# Recognition of a carrier domain by a three-helix minibinder

An exposed isoleucine sat in the middle of the site, on a target helix where two tyrosines and a threonine of the starting binder met it. The target was a carrier domain-containing protein from Gammaproteobacteria, and the binder was a 79-residue minibinder. All structures and binding effects described here were computed, not measured.

Target sequence: MKDDIEKHLGQFWDKRALEIVDDPLSVDDLGAPMESVMAIEALVDIGKMLKVKIPVDVVIRNGGYETKEQFVKLVTSGILKHLKEKAHA

Starting binder: SKEEEEYYKEGDKITFKMFLHSLRKKLKKKGIEVSEEMEKKLEKAYIKMAKEGRKGSIKLADKQFEKDLDKIIEEFANQ

The two are predicted to dock like this:
Amino acid sequence: MKDDIEKHLGQFWDKRALEIVDDPLSVDDLGAPMESVMAIEALVDIGKMLKVKIPVDVVIRNGGYETKEQFVKLVTSGILKHLKEKAHA
Amino acid sequence: SKEEEEYYKEGDKITFKMFLHSLRKKLKKKGIEVSEEMEKKLEKAYIKMAKEGRKGSIKLADKQFEKDLDKIIEEFANQ
Repeated sequence: MKDDIEKHLGQFWDKRALEIVDDPLSVDDLGAPMESVMAIEALVDIGKMLKVKIPVDVVIRNGGYETKEQFVKLVTSGILKHLKEKAHA
Repeated sequence: SKEEEEYYKEGDKITFKMFLHSLRKKLKKKGIEVSEEMEKKLEKAYIKMAKEGRKGSIKLADKQFEKDLDKIIEEFANQ
């Protein structure tokens, strides 16, 4: 499960991040709005793969993601934490 | 599908509020207050960007959003 999620997110980043360029508006405290929009798409894909609804506000961080590794690790960790908490609820 | 569209709709609202929080801080330093009217215009532009980015080119949607954002800020900075 973890490896499949990370593989998908990495492939997703490689496809979509190529269209994102450095933007002065994303430098300080504005973040990268298109990275947040892109992350929602990734959560839809993962939700379909796992057959669960993944809450956006649990796994999406303010300010976006600086690297592929950060995106993959933080989003995967958030998804797994959500699934673990749901199973114990 | 309807479920997928609702998920995107809710997600766009959440991420907009995160974006708006950061924008309010930046504009406050410049003496610009984000009114309810200004917020509604910002939200409309943001959702348009998100839909266009998912449907087509993220780069083009982002560039259009930057233009929309600058125009809205300029409009309300003259209040």

Each round applied several mutations to the incumbent, the best binder so far, which was replaced only if predicted binding improved.

## The rim of the interface

Round 1 changed Met18 to Glu in helix 1 and Tyr46 to Glu in helix 2. The old side chains had rested against target Asn62 and Pro33, respectively. The predicted effect was strongly negative, and no reliable complex emerged. Placing charges where largely nonpolar side chains had covered the target was a plausible cause.

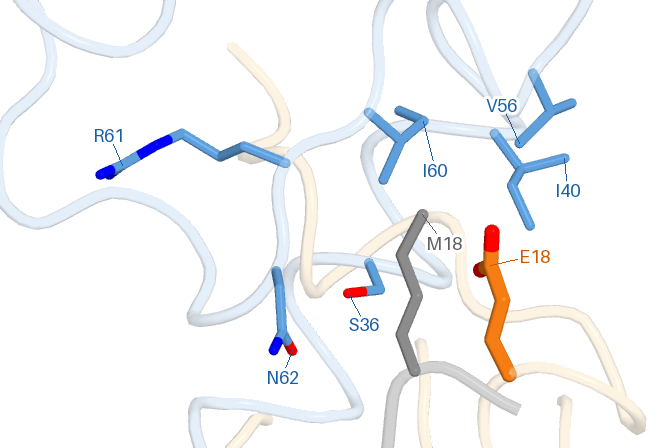
Met18 to Glu, overlaid on the earlier pose near target Ile60, Arg61 and Asn62, with the old side chain gray, the new one orange and target residues blue. Throughout, dashed lines are the polar contacts of just the one model drawn; the text goes by what most predictions agree on, which may be fewer bonds.

Round 2 combined Glu4 to Leu in helix 1 with Lys59 to Glu and Asp62 to Arg in helix 3. Glu4 had formed a salt bridge with target Lys48, Lys59 had grazed target Glu19, and Asp62 had touched target Met34 near the like charge of target Asp23. Predicted binding was reduced, leaving the binder's placement uncertain. Losing the salt bridge may have outweighed any relief of repulsion.

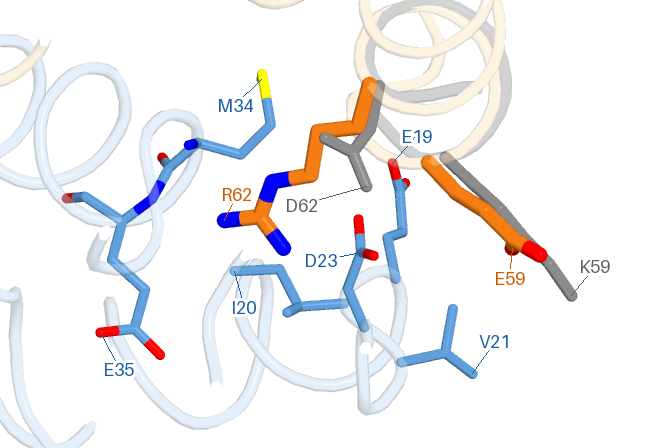
Asp62 to Arg and Lys59 to Glu, overlaid on the earlier pose near target Glu19, Asp23 and Met34.

In round 3, helix 3 received Ile58 to Asp, Lys59 to His and Asp62 to Lys. Ile58 had lain against target Arg16 and Met34, its backbone hydrogen-bonded to target Glu19. The predicted effect was negative. No dependable structure resulted, but aspartate would be expected to suit the methionine's surface poorly.

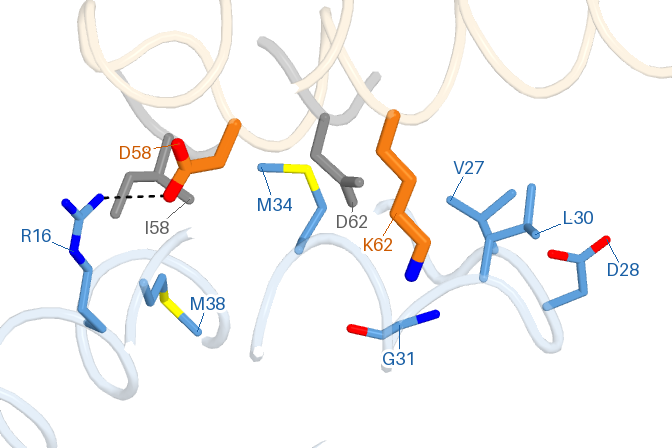
Ile58 to Asp and Asp62 to Lys, with target Arg16, Met34 and Met38.

Round 4 made Leu23 to Phe, at a helix 1 contact with target Leu30, and Leu69 to Ala, at a helix 3 position without a steady partner. Predicted binding was essentially unchanged. Phe23 still met Leu30, and gains there by binder Phe65 and Glu66 perhaps offset losses elsewhere, including the bond to target Glu19.

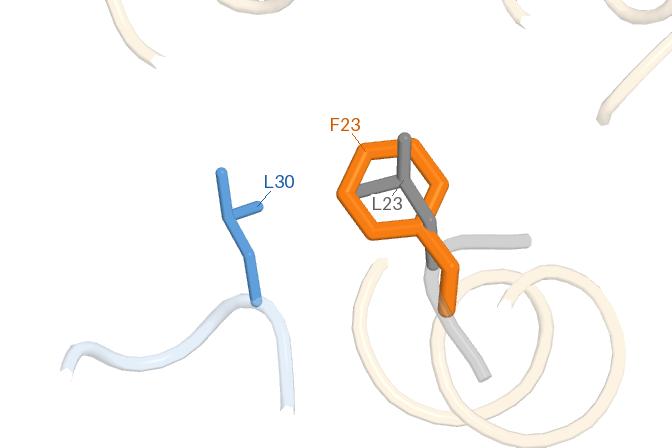
Leu23 to Phe beside target Leu30.

## The central helix and its flanks

Round 5 introduced Gly11 to Ala, Thr15 to Phe and Ile58 to Phe. In helix 1, Gly11 had skimmed target Ile40 and Val56, and Thr15 had met target Ser36 and Ile40; Ile58 had adjoined target Arg16 and Met34. Predicted binding was reduced, with no trustworthy pose. Three larger side chains may have crowded the interface.

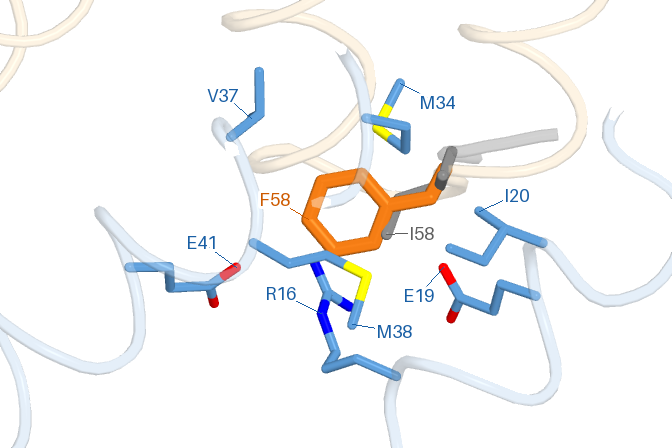
Ile58 to Phe among target Arg16, Met34, Met38 and Glu41.

Round 6 brought Tyr7 to Asn, Lys59 to Thr and Leu69 to Phe. Only Tyr7 had been extensively engaged, lying among target Ile40, Leu43, Val44, Lys53, Ile54 and Val56 and hydrogen-bonding to the Ile54 backbone. The predicted effect was sharply negative, and the binder could not be placed reliably. Asparagine was probably too short and polar for this hydrophobic patch.

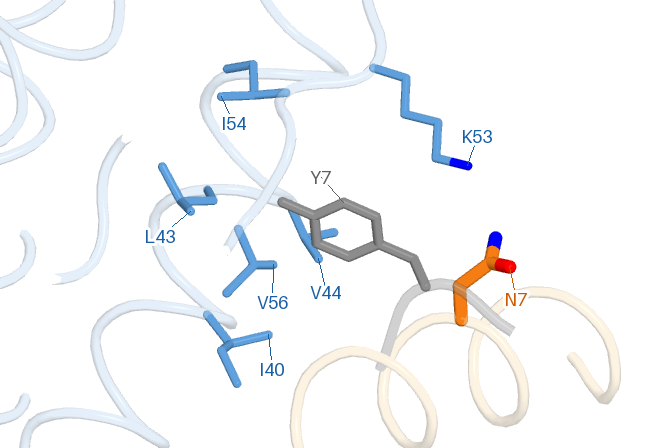
Tyr7 to Asn, overlaid on the earlier pose near target Ile40, Val44, Ile54 and Val56.

Round 7 paired Phe19 to Met, at a helix 1 contact with target Pro33, with Ile58 to Tyr, beside target Arg16 and Met34. Predicted binding improved, and both mutations entered the incumbent. Met19 reached target Leu30 as well as Pro33. Tyr58 added target Ile20 and Met38 and a hydrogen bond to target Glu41, while binder Arg54 and Gly56 gained backbone bonds to Arg16. A ring tipped with a hydroxyl, which phenylalanine lacked, plausibly suited this mixed surface, although Met19 may have contributed.

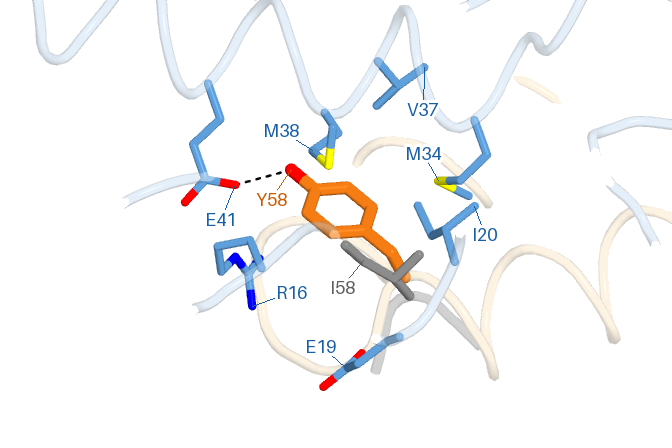
Ile58 to Tyr among target Arg16, Ile20, Met38 and Glu41.

Round 8 tried Thr15 to Phe, Met18 to Asn and Met19 to Phe. Thr15 had touched target Ser36, Met18 had brushed the target loop from Ile60 to Asn62, and Met19 had spanned target Leu30 and Pro33. The predicted effect was negative. Phe15 nevertheless added target Ile40, Val56, Val59 and Ile60, Phe19 kept both partners, and Asn18 remained peripheral. The contacts did not explain the decline.

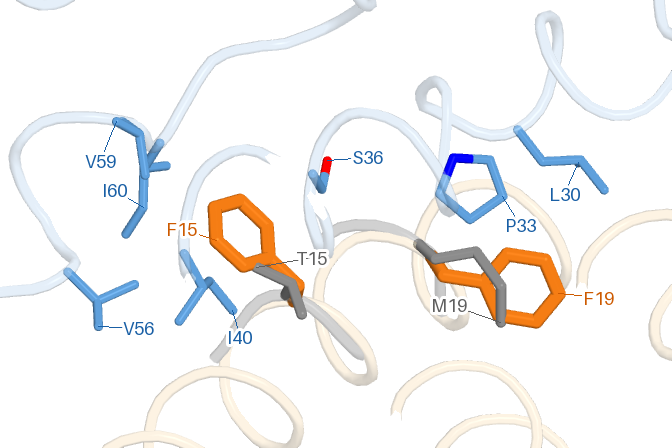
Thr15 to Phe and Met19 to Phe, with target Leu30, Pro33, Ser36 and Ile40.

Round 9 changed Tyr8 to His and Lys26 to Met, toward opposite ends of helix 1. Tyr8 had covered target Ile40, Glu41 and Val44, and Lys26 had made a salt bridge with target Asp29. Predicted binding was greatly reduced, and no clear arrangement emerged. The smaller, more polar ring, the missing charge or both could have been responsible.

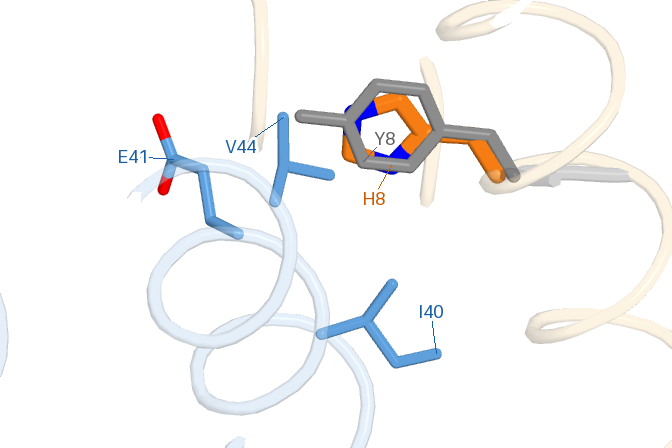
Tyr8 to His beside target Ile40, Glu41 and Val44.

In round 10, helix 1 took Asp12 to Leu and Ser22 to Leu. Asp12 had just reached target Val37 and Ile40, while Ser22 had rested on target Leu30. Predicted binding was reduced. The leucines met Val37 and Leu30, but binder Tyr7 lost Ile40 and binder Tyr46 lost target Pro33, suggesting that added bulk disturbed the fit elsewhere.

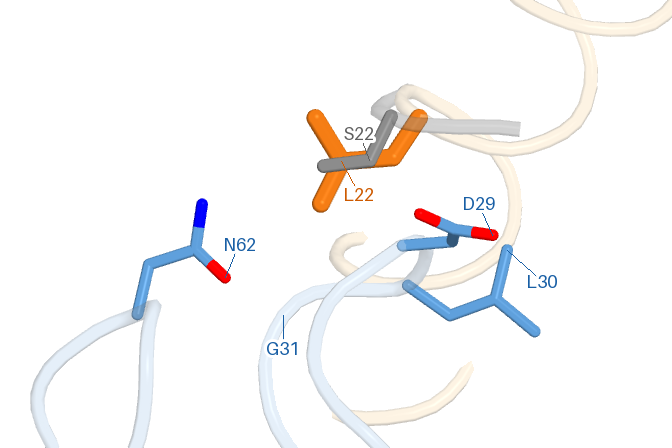
Ser22 to Leu near target Asp29, Leu30 and Asn62.

Round 11 joined Leu23 to Phe, beside target Leu30, with Ala50 to Pro, where helix 2 touched target Val37. The predicted effect was strongly negative, with no credible pose. Proline was the likelier cause, since it interrupts helical hydrogen bonding and Phe23 had been tolerated in round 4.

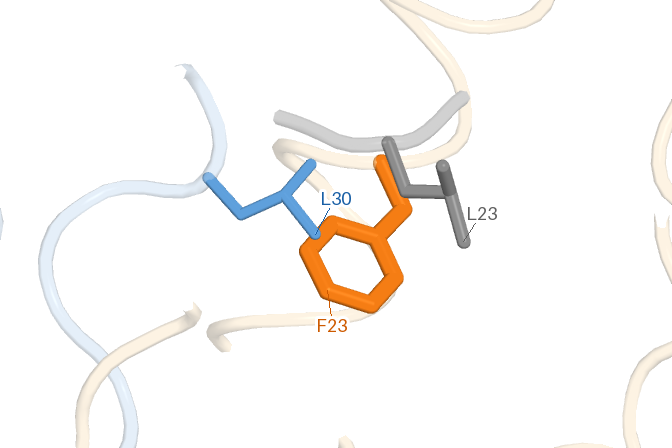
Leu23 to Phe, overlaid on the earlier pose beside target Leu30.

Round 12 made Glu10 to Asn and Thr15 to Leu in helix 1. Glu10 had lacked a steady partner, and Thr15 had touched target Ser36. The predicted effect was positive, and both were carried forward. Asn10 remained unengaged, whereas Leu15 extended to target Val37, Ile40 and Ile60, which suggested a useful hydrophobic fit. Binder Tyr7 and Ser22 also gained hydrogen bonds to the target backbone at Val56 and Leu30, although contacts with target Pro33 were lost.

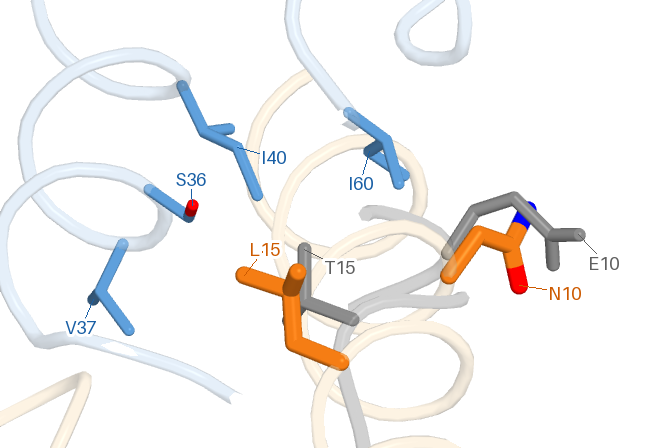
Thr15 to Leu and Glu10 to Asn, with target Ser36, Val37, Ile40 and Ile60.

Round 13 combined Tyr8 to Phe with Arg54 to Lys in helix 2. Tyr8 had lain across target Ile40, Glu41 and Val44; Arg54 had also touched Glu41 and made a backbone hydrogen bond to target Arg16. Predicted binding was much reduced, and the geometry became uncertain. The hydroxyl or the guanidinium group may have mattered near Glu41, but their roles could not be separated.

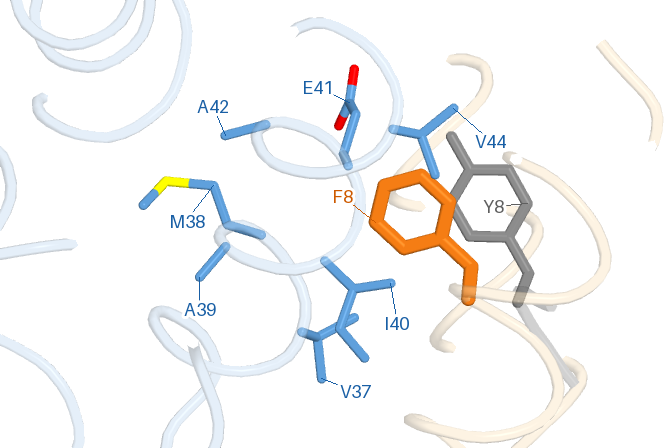
Tyr8 to Phe, overlaid on the earlier pose near target Ile40, Glu41 and Val44.

Round 14 introduced Tyr8 to Asn, Leu15 to Ser and Gly56 to Glu. The first two positions had flanked target Ile40, and Gly56, in a loop, had bonded through its backbone to target Arg16. A large negative effect was predicted, without a settled pose. Small polar side chains probably covered the target helix poorly, and losing glycine may have strained the loop.

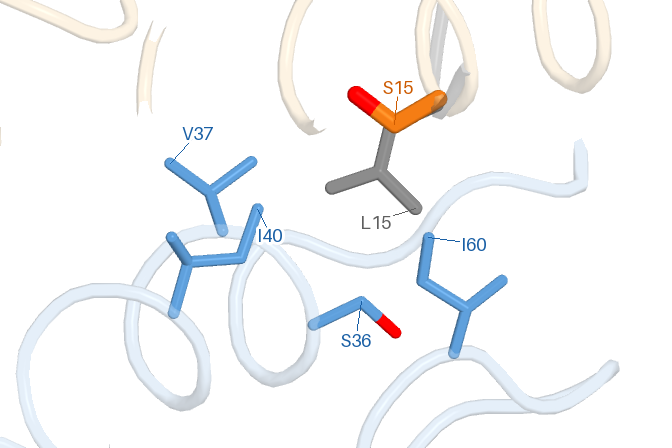
Leu15 to Ser, overlaid on the earlier pose near target Ser36, Val37, Ile40 and Ile60.

## The acidic loop

Round 15 made Lys26 to Asn, Tyr58 to Leu and Asp62 to Ile. Lys26 had skimmed target Asp29 and Leu30, Tyr58 had engaged target Arg16, Met34, Met38 and Glu41, and Asp62 had hydrogen-bonded to the target loop at Ser26 and Val27. Predicted binding was sharply reduced. Leu58 kept both methionines but lost Arg16 and Glu41, while Ile62 touched only Met34. The missing hydrogen bonds were a likely reason.

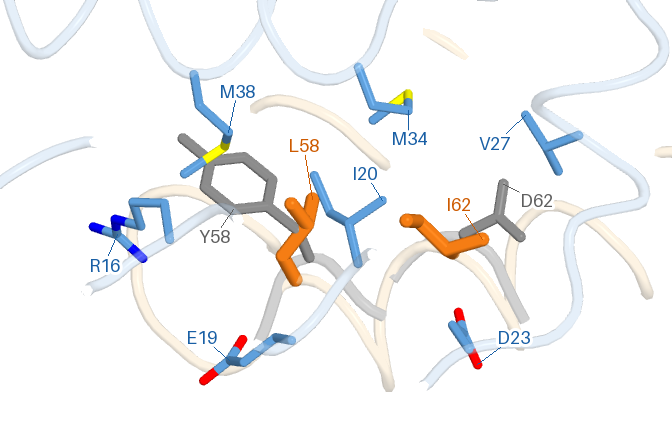
Tyr58 to Leu and Asp62 to Ile, with target Arg16, Val27, Met34 and Met38.

Round 16 paired Ser22 to Thr with Lys26 to Asp. Ser22 had bonded to the backbone of target Leu30, and Lys26 had lain near target Asp29. The predicted effect was negative. Thr22 lost that bond and merely grazed target Asn62. Asp26 found no steady partner, perhaps because the acidic loop repelled it.

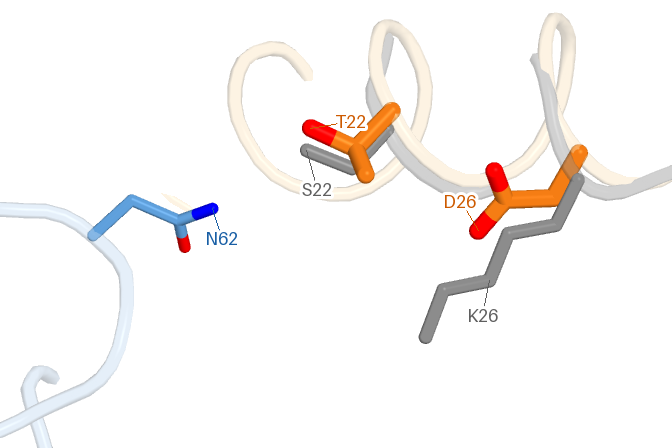
Ser22 to Thr and Lys26 to Asp near target Asn62, with the old binder overlaid on the new pose.

Round 17 brought Leu15 to Thr together with Glu66 to Lys and Leu69 to His in helix 3. Leu15 had contacted target Ser36, Val37, Ile40 and Ile60, Glu66 had met target Ser26, and Leu69 had brushed target Leu30. Predicted binding improved, making this variant the incumbent. In a shifted pose, His69 hydrogen-bonded to target Asp28, and binder Lys26 formed a salt bridge with the same residue. Thr15 kept all the leucine's partners except Ile60. Lys66 only skimmed target Gly31, but its charge may have suited the acidic loop.

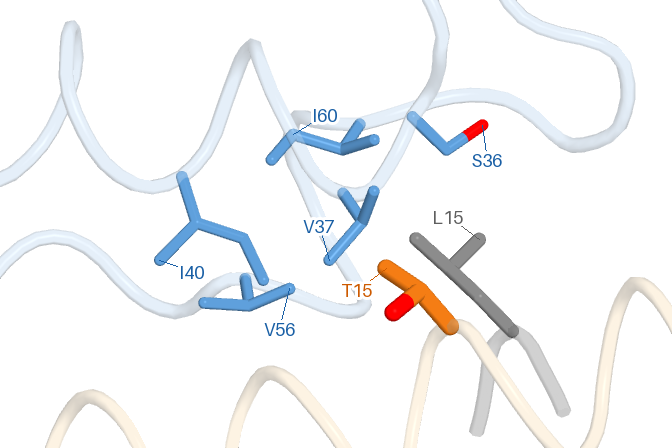
Leu15 to Thr near target Ser36, Val37, Ile40 and Ile60.

## The surface around target Glu41

Round 18 changed Met18 to His and Tyr58 to Leu. Met18 had touched target Asn62, while Tyr58 had lain against target Arg16 and Met38 and bonded to target Glu41. The predicted effect was strongly negative. His18 retained Asn62, but Leu58 could not bond to Glu41, the pose moved, and the salt bridge to target Asp28 disappeared. As in round 15, this suggested a role for the tyrosine without isolating it.

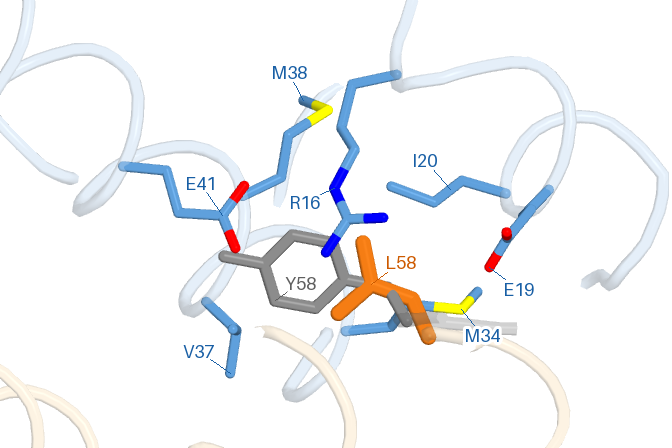
Tyr58 to Leu among target Arg16, Met34, Val37 and Glu41.

Round 19 made Glu4 to Ser, Tyr8 to Gln and Ile14 to Leu. Glu4 had paired with target Lys48, Tyr8 had covered target Ile40, Glu41 and Val44, and Ile14 had met target Val56 and Asp57. Predicted binding was greatly reduced. The binder shifted and none of the new side chains held a steady contact, implying that this stretch of helix 1 had disengaged.

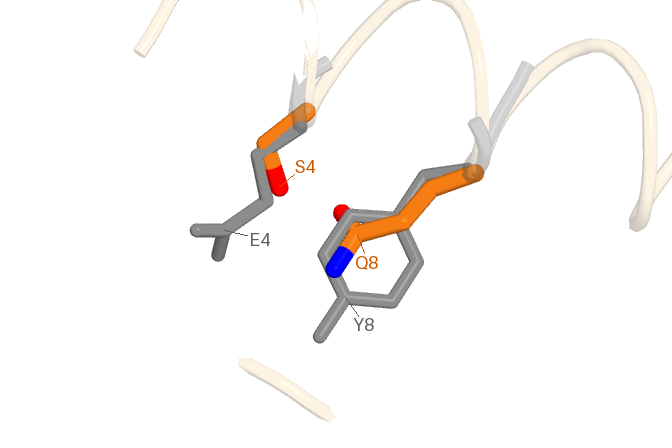
Tyr8 to Gln and Glu4 to Ser, with the old binder overlaid on the new pose and no target residue close enough to draw.

## The whole interface

The best design came from round 17, with predicted binding greatly improved over the start. It carried Glu10 to Asn, Phe19 to Met, Ile58 to Tyr, Glu66 to Lys and Leu69 to His, position 15 having returned to threonine.

Final binder: SKEEEEYYKNGDKITFKMMLHSLRKKLKKKGIEVSEEMEKKLEKAYIKMAKEGRKGSYKLADKQFKKDHDKIIEEFANQ

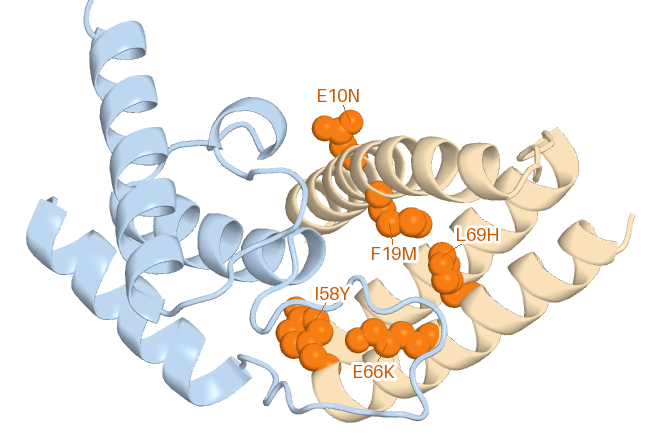
The final complex, with the target pale blue, the binder pale orange and side chains that differ from the start as orange spheres.

Because mutations always came in groups, preferences at single positions remained inferences. The predictions favored three binder tyrosines: Tyr7 in the target's hydrophobic patch with a bond to the Ile54 backbone, Tyr8 across target Ile40 and Val44, and Tyr58 against target Arg16 and Met38 with a bond to target Glu41. Threonine or leucine suited binder position 15.

Around this core, they favored Glu4 opposite target Lys48, Lys26 and His69 at target Asp28, and an undisturbed binder backbone from Gly53 to Gly56 beside target Arg16, with binder Met18, Ser22 and Asp62 retained. They disfavored replacing any of the three tyrosines, putting phenylalanine at position 15, removing the positive charge at position 26 or introducing proline into helix 2. Extra nonpolar contact alone did not reliably improve predicted binding; the favored designs combined it with well-placed hydrogen bonds and complementary charges.